Side-chain swaps in a minibinder designed against a bacterial cupin protein

The target, a Cupin 2 conserved barrel domain-containing protein, had this sequence: MYVQKLPPNFSFEKVGIKGKRFPKINNQKSGFSIIETENGHKTRILENKCDFYYYILSGSGKFEIDGLEESCTNGDLVIIPAGKHFQYFGKLKMLLISTPPWYVEQETTLK

The 67-residue minibinder began as: NSSVAGLSAEEKAEELRSLLKYFPGAMANYQGYLDDPNLSPEQRREVEEDMREFIAHAQKRYLELTQ

The site combined the target's N-terminal loops, the strand from Ser11 to Lys14, the stretch from Arg21 to Asn27 and C-terminal residues including Tyr103 and Glu105. The binder approached it with two helices and their connecting loop. All structures and binding effects reported here were predicted, not measured. Each mutant was built from and compared with the parent sequence, meaning the best design up to that point.

For p.Tyr22Thr + p.Glu53Tyr, the predicted effect on binding was neutral. In binder helix 1, Tyr22 had covered target Phe10 through Glu13 and hydrogen-bonded to Glu13, whereas the smaller threonine reached only Phe12. In helix 2, Tyr53 stayed against target Tyr103 but lost the glutamate's salt bridge to Lys24. These contacts appeared dispensable, and the parent sequence was retained.

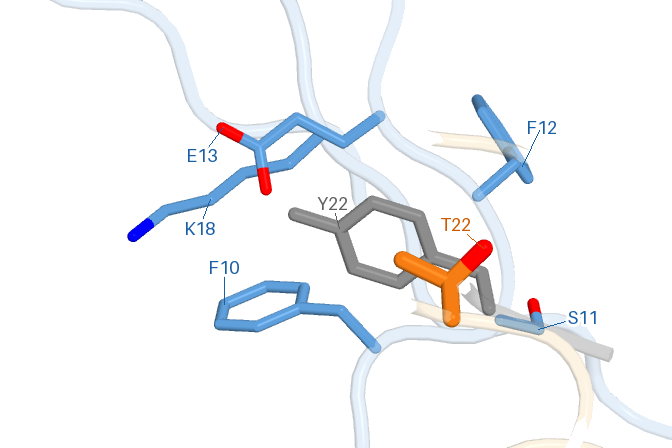
Binder p.Tyr22Thr beside target Phe10 to Glu13, with the old side chain gray, the new one orange and target residues blue. Throughout, dashed lines are the polar contacts of just the one model drawn; the text counts only contacts that most of the models share.

The p.Glu15Gln + p.Leu39Trp + p.His57Phe mutant was predicted to bind less well than the parent sequence. Removing the charge at binder position 15, in helix 1, broke a salt bridge to target Lys14. Binder Trp39 (connecting loop) newly reached target Ile25, and Phe57 (helix 2) reached Glu105 and Gln106. Binder Tyr33 and Asn38, however, lost contacts with target Met1, possibly outweighing the added surface.

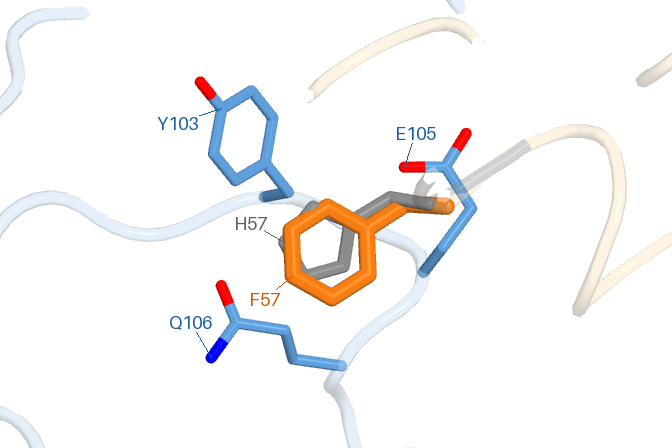
Binder p.His57Phe with target Tyr103, Glu105 and Gln106.

Modelled target engagement improved with p.Tyr22Leu + p.Phe54His + p.His57Arg, which became the parent sequence. Binder Leu22 still lay along target Ser11 to Glu13, while position 54 in helix 2 remained marginal. Binder Arg57 kept the histidine's contact with target Tyr103 and added a salt bridge to Glu105, despite approaching the like-charged Arg21. Binder Lys21 also paired with target Glu13. The new charge pairs plausibly helped, although no swap was tested alone.

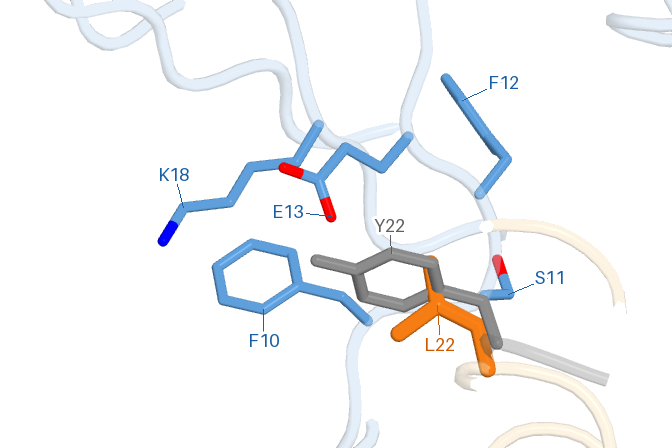
Binder p.Tyr22Leu with target Phe10 to Glu13.

In effect, p.Asn29Asp + p.Gln31Tyr moved predicted binding neither way. In binder helix 1, Asp29 preserved the similarly shaped asparagine's hydrogen bonds to target Asn9 and additionally touched Pro8. Neither residue at binder position 31 engaged the target consistently. Both swaps were left behind.

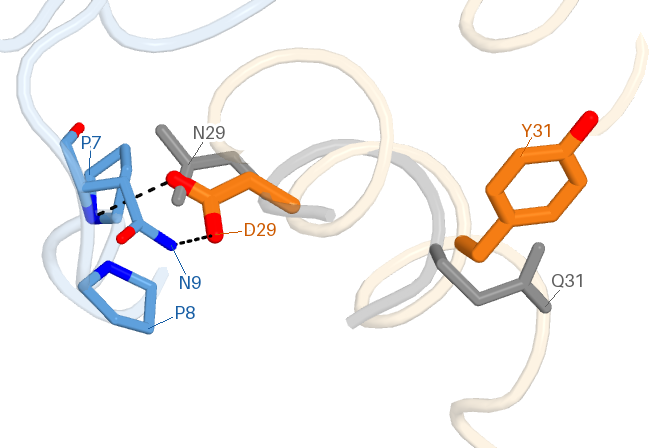
Binder p.Asn29Asp + p.Gln31Tyr with target Pro7, Pro8 and Asn9.

In our computational screen, p.Arg57Lys + p.Ala58Arg was predicted to weaken binding. Binder Lys57 remained against target Tyr103 but let go of Glu105. The neighboring Arg58, replacing an alanine that had only grazed Glu105, took over that salt bridge and hydrogen-bonded to the target Ser11 backbone. The contacts did not readily explain the decline.

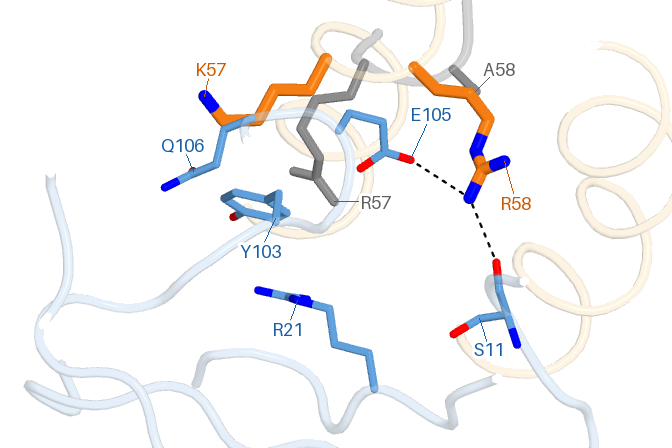
Binder p.Arg57Lys + p.Ala58Arg with target Ser11, Tyr103 and Glu105.

The computed binding verdict on p.Leu7Tyr + p.Asn29Asp was neutral, leaving the parent sequence in place. In the binder's N-terminal loop, position 7 exchanged contact with target Thr109 for a hydrogen bond to Lys14, which lost its salt bridge to binder Glu15. Binder Asp29 again held target Asn9, suggesting that acid and amide served alike there.

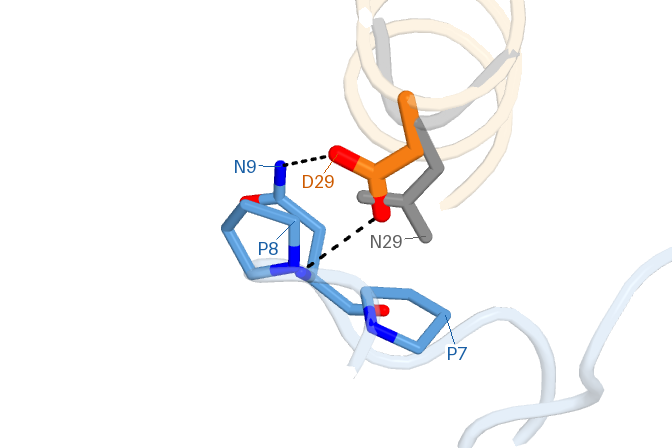
Binder p.Asn29Asp with target Pro7, Pro8 and Asn9.

Against the target, p.Leu7Met + p.Glu15Asp was predicted to perform on par with the parent sequence and was not adopted. Binder Met7 lost the contact with target Thr109, and the shorter Asp15 only brushed Lys14. Neither the loop contact nor the salt bridge seemed essential.

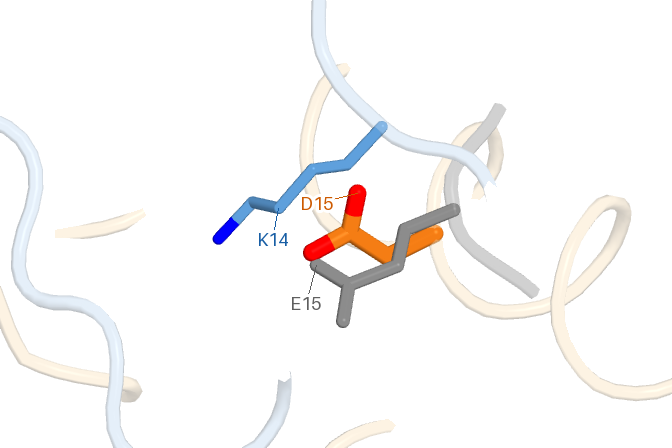
Binder p.Glu15Asp with target Lys14.

The computed effect of p.Ser18Arg + p.Arg57Tyr was reduced target engagement. Binder Arg18, in helix 1, turned the serine's simple contact with target Glu13 into a salt bridge, but binder Lys21 lost its own, so one partner merely replaced another. Binder Tyr57 abandoned target Tyr103 and Glu105, and the binder's bridge to Lys14 also disappeared. Losing the arginine's reach and charge at position 57 may have contributed.

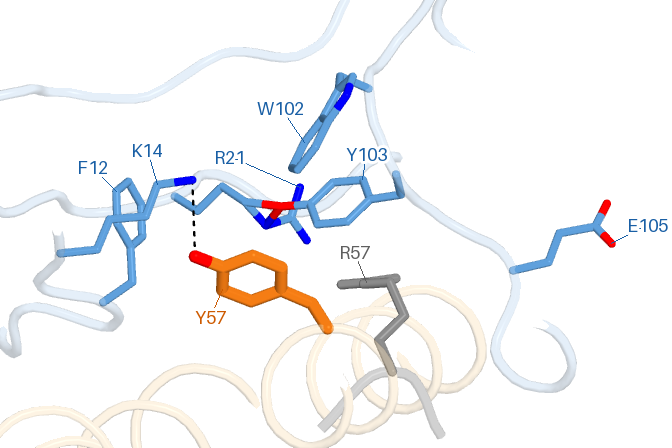
Binder p.Arg57Tyr with target Lys14, Arg21, Tyr103 and Glu105.

Predicted binding fell steeply with p.Lys21Gln + p.Tyr33Arg. Uncharged binder Gln21 lost the salt bridge to target Glu13. Late in helix 1, Tyr33 had rested against target Met1, Gln4 and Pro23 and hydrogen-bonded to the Lys5 backbone; arginine kept only Met1 and Gln4. Binder Asn38 also lost its backbone bond to target Met1. A long, charged side chain probably suited this partly nonpolar patch poorly, although either swap could have been responsible.

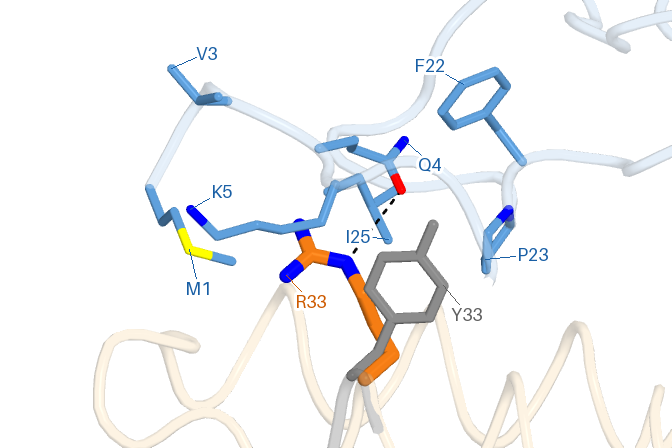
Binder p.Tyr33Arg with target Met1, Gln4, Lys5 and Pro23.

The screen predicted weaker binding for p.Asn29Asp + p.Tyr33Gln. Binder Asp29 kept its bonds to target Asn9 but slipped off Pro7. Binder Gln33 hydrogen-bonded to target Gln4 and touched Pro23, yet both it and Leu39 lost Met1. Because Asp29 had been tolerated twice, the polar glutamine was the likelier cause.

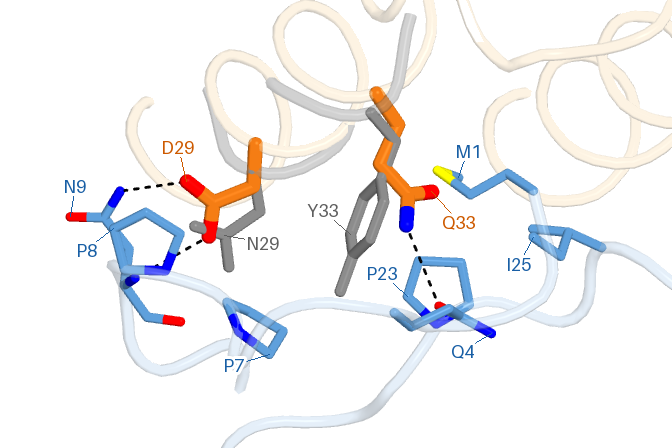
Binder p.Asn29Asp + p.Tyr33Gln with target Met1, Gln4, Asn9 and Pro23.

For p.Val47Lys + p.Asp50Glu, both in binder helix 2, the predicted outcome was unfavorable. Lys47 reached target Gln4 and Pro23, where valine had only skimmed Ile25, and binder Tyr33 lost Met1 and Gln4. Binder Asp50 had bridged to target Arg21 and bonded to the Lys24 backbone; glutamate instead paired with the Lys24 side chain. The longer residues apparently disturbed a close fit.

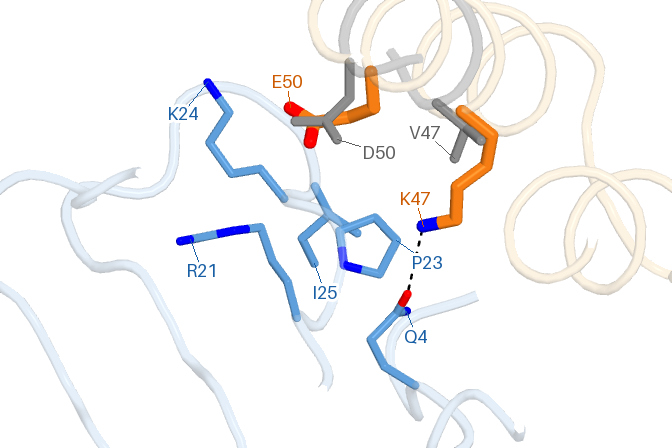
Binder p.Val47Lys + p.Asp50Glu with target Gln4, Arg21, Pro23, Lys24 and Ile25.

The p.Leu22Thr + p.Glu46Tyr mutant outperformed the parent sequence in predicted binding and replaced it. Binder Thr22 covered target Ser11 to Glu13 as leucine had. In helix 2, Tyr46 gave up the glutamate's hydrogen bond to the target Asn26 backbone but spread across Ile25, Asn26 and Asn27. Its broad ring offered a plausible, though not isolated, source of the gain, which came despite the loss of binder Glu15's salt bridge.

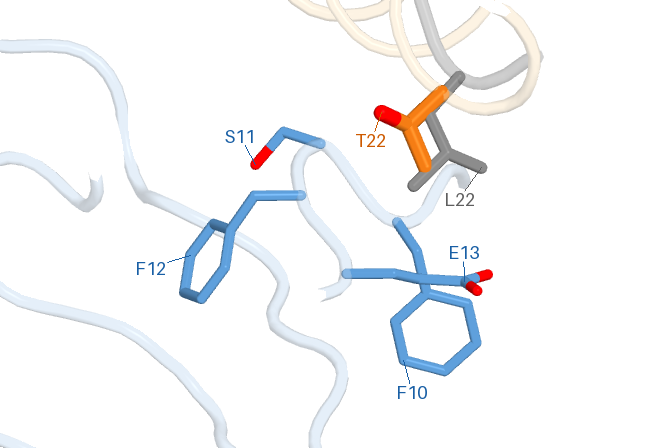
Binder p.Leu22Thr with target Phe10 to Glu13.

Computed engagement declined with p.Ser2Asn + p.Val47Gln. Near the binder's N terminus, Asn2 lost the serine's faint contacts with target Glu105 and Glu107. Binder Gln47 still touched target Ile25, but Tyr33 lost Met1 and Gln4, as it had alongside Lys47. This suggested that long, polar residues at position 47 unsettled neighboring contacts.

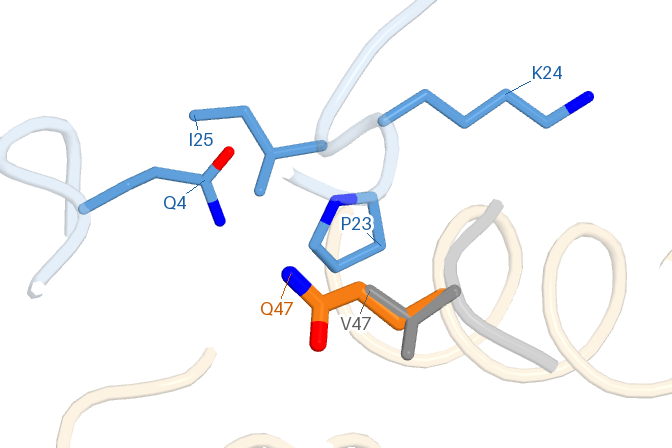
Binder p.Val47Gln with target Gln4, Pro23, Lys24 and Ile25.

Overall, p.Tyr33His + p.Asp50Glu pushed predicted binding downward. Binder His33 kept target Gln4 and Pro23 but lost Met1, Ile25 and the Lys5 backbone bond. Binder Glu50 retained the aspartate's interactions and added a hydrogen bond to target Tyr103, while Val47 lost Ile25. Poorer coverage of nonpolar target residues was a possible cause.

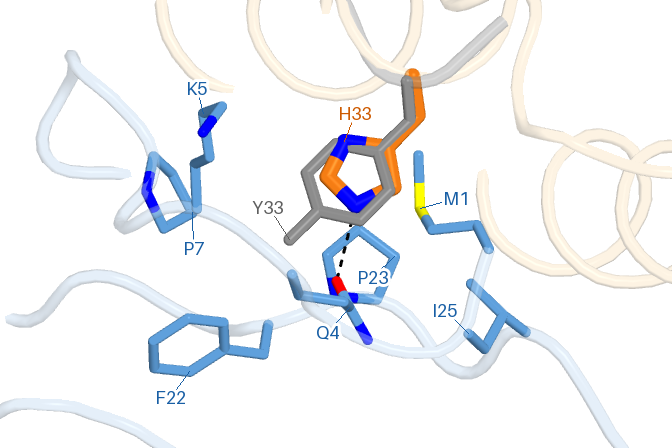
Binder p.Tyr33His with target Met1, Gln4, Lys5, Pro23 and Ile25.

In the screen, p.Ser18Gly + p.Tyr33Val was predicted to strengthen binding, and both swaps were carried forward. Binder Gly18 largely withdrew from target Glu13. Binder Val33 shed the tyrosine's hydrogen bonds and touched only target Met1 and Pro23, whose nonpolar side chains may have suited it. Binder Glu15 regained its bridge to target Lys14, and Asp50 bonded to Tyr103. The benefit could not be apportioned between the swaps.

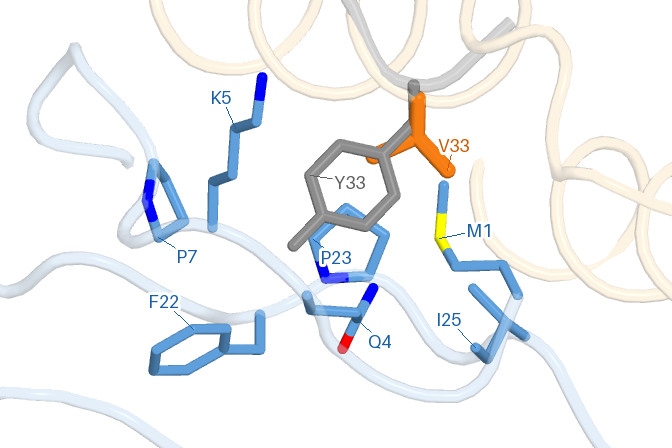
Binder p.Tyr33Val with target Met1, Gln4, Lys5 and Pro23.

The modelled verdict on p.Glu11Leu + p.Glu53Asp was neutral, so the parent sequence stood. Early in binder helix 1, Leu11 traded a salt bridge to target Lys111 for contact with Lys42. The shorter binder Asp53 no longer reached target Tyr103. Both glutamates appeared replaceable.

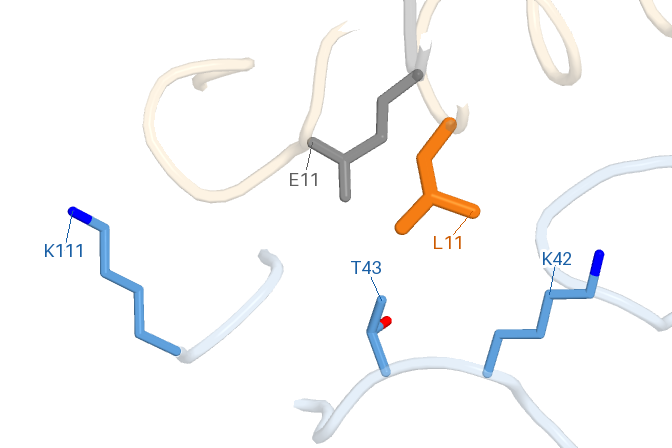
Binder p.Glu11Leu with target Lys42 and Lys111.

Predicted binding of p.Glu15Ser + p.Ala26Val fell short of the parent sequence. Binder Ser15 lost target Lys14 entirely, Val26 in helix 1 met Ser11 as alanine had, and Arg57 left Glu105. Since the Lys14 bridge had been lost harmlessly before, removal of the negative charge or crowding by valine seemed more plausible explanations.

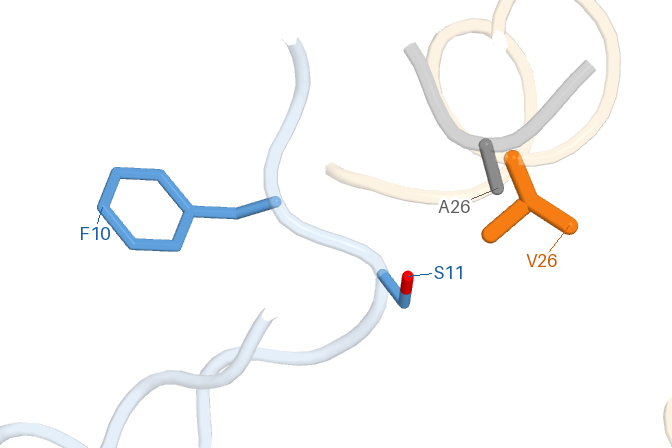
Binder p.Ala26Val with target Phe10 and Ser11.

Modelled engagement was reduced by p.Leu7Trp + p.Tyr30Phe + p.Asp50Glu. Binder position 7 stayed peripheral. In helix 1, Phe30 kept target Pro23 but lacked the hydroxyl that had bonded to Arg21. Binder Glu50 reproduced the aspartate's contacts, and Arg57 recovered its bridge to target Glu105, while Glu53 and Arg61 lost contacts. The missing hydroxyl or the longer acid may have been costly.

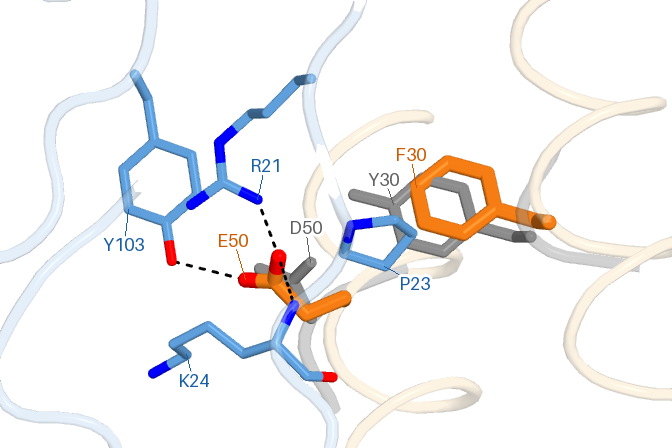
Binder p.Tyr30Phe + p.Asp50Glu with target Arg21, Pro23, Lys24 and Tyr103.

The best design overall carried p.Ser18Gly + p.Tyr22Thr + p.Tyr33Val + p.Glu46Tyr + p.Phe54His + p.His57Arg. It was predicted to bind far better than the starting design, through a confidently modelled interface, and its sequence was: NSSVAGLSAEEKAEELRGLLKTFPGAMANYQGVLDDPNLSPEQRRYVEEDMREHIARAQKRYLELTQ

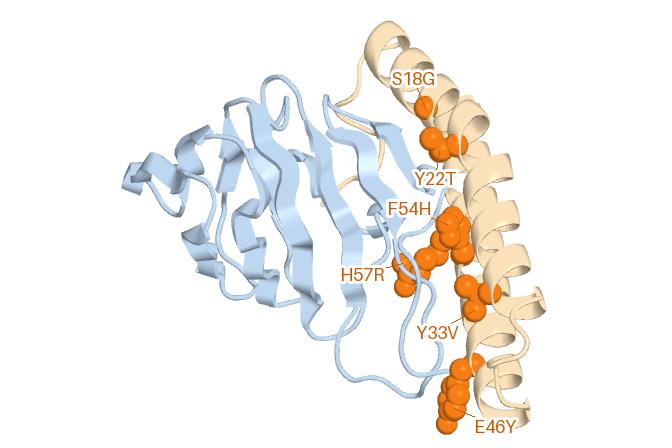
The final complex, with the target pale blue, the binder pale orange and side chains differing from the start as orange spheres.

Although swaps were always tested in combination, the predictions favored nonpolar coverage of target Met1, Pro23 and Ile25, supplied by binder Val33, Leu39 and Val47, with Tyr46 extending over Asn26 and Asn27. Around this patch they favored short Asp50 and the Tyr30 hydroxyl at target Arg21, asparagine or aspartate at binder position 29 for target Asn9, and Thr22 and Ala26 along the target strand. They also favored binder Lys21 opposite target Glu13, an acid at position 15 near target Lys14, and Arg57 against target Tyr103 and Glu105, although its salt bridge was absent from the final model.

Binder positions 11, 31 and 53 tolerated the swaps tried. The predictions argued against arginine, glutamine or histidine at binder position 33, long polar residues at 47, glutamate at 50, uncharged residues at 15, and aromatic residues or lysine at 57.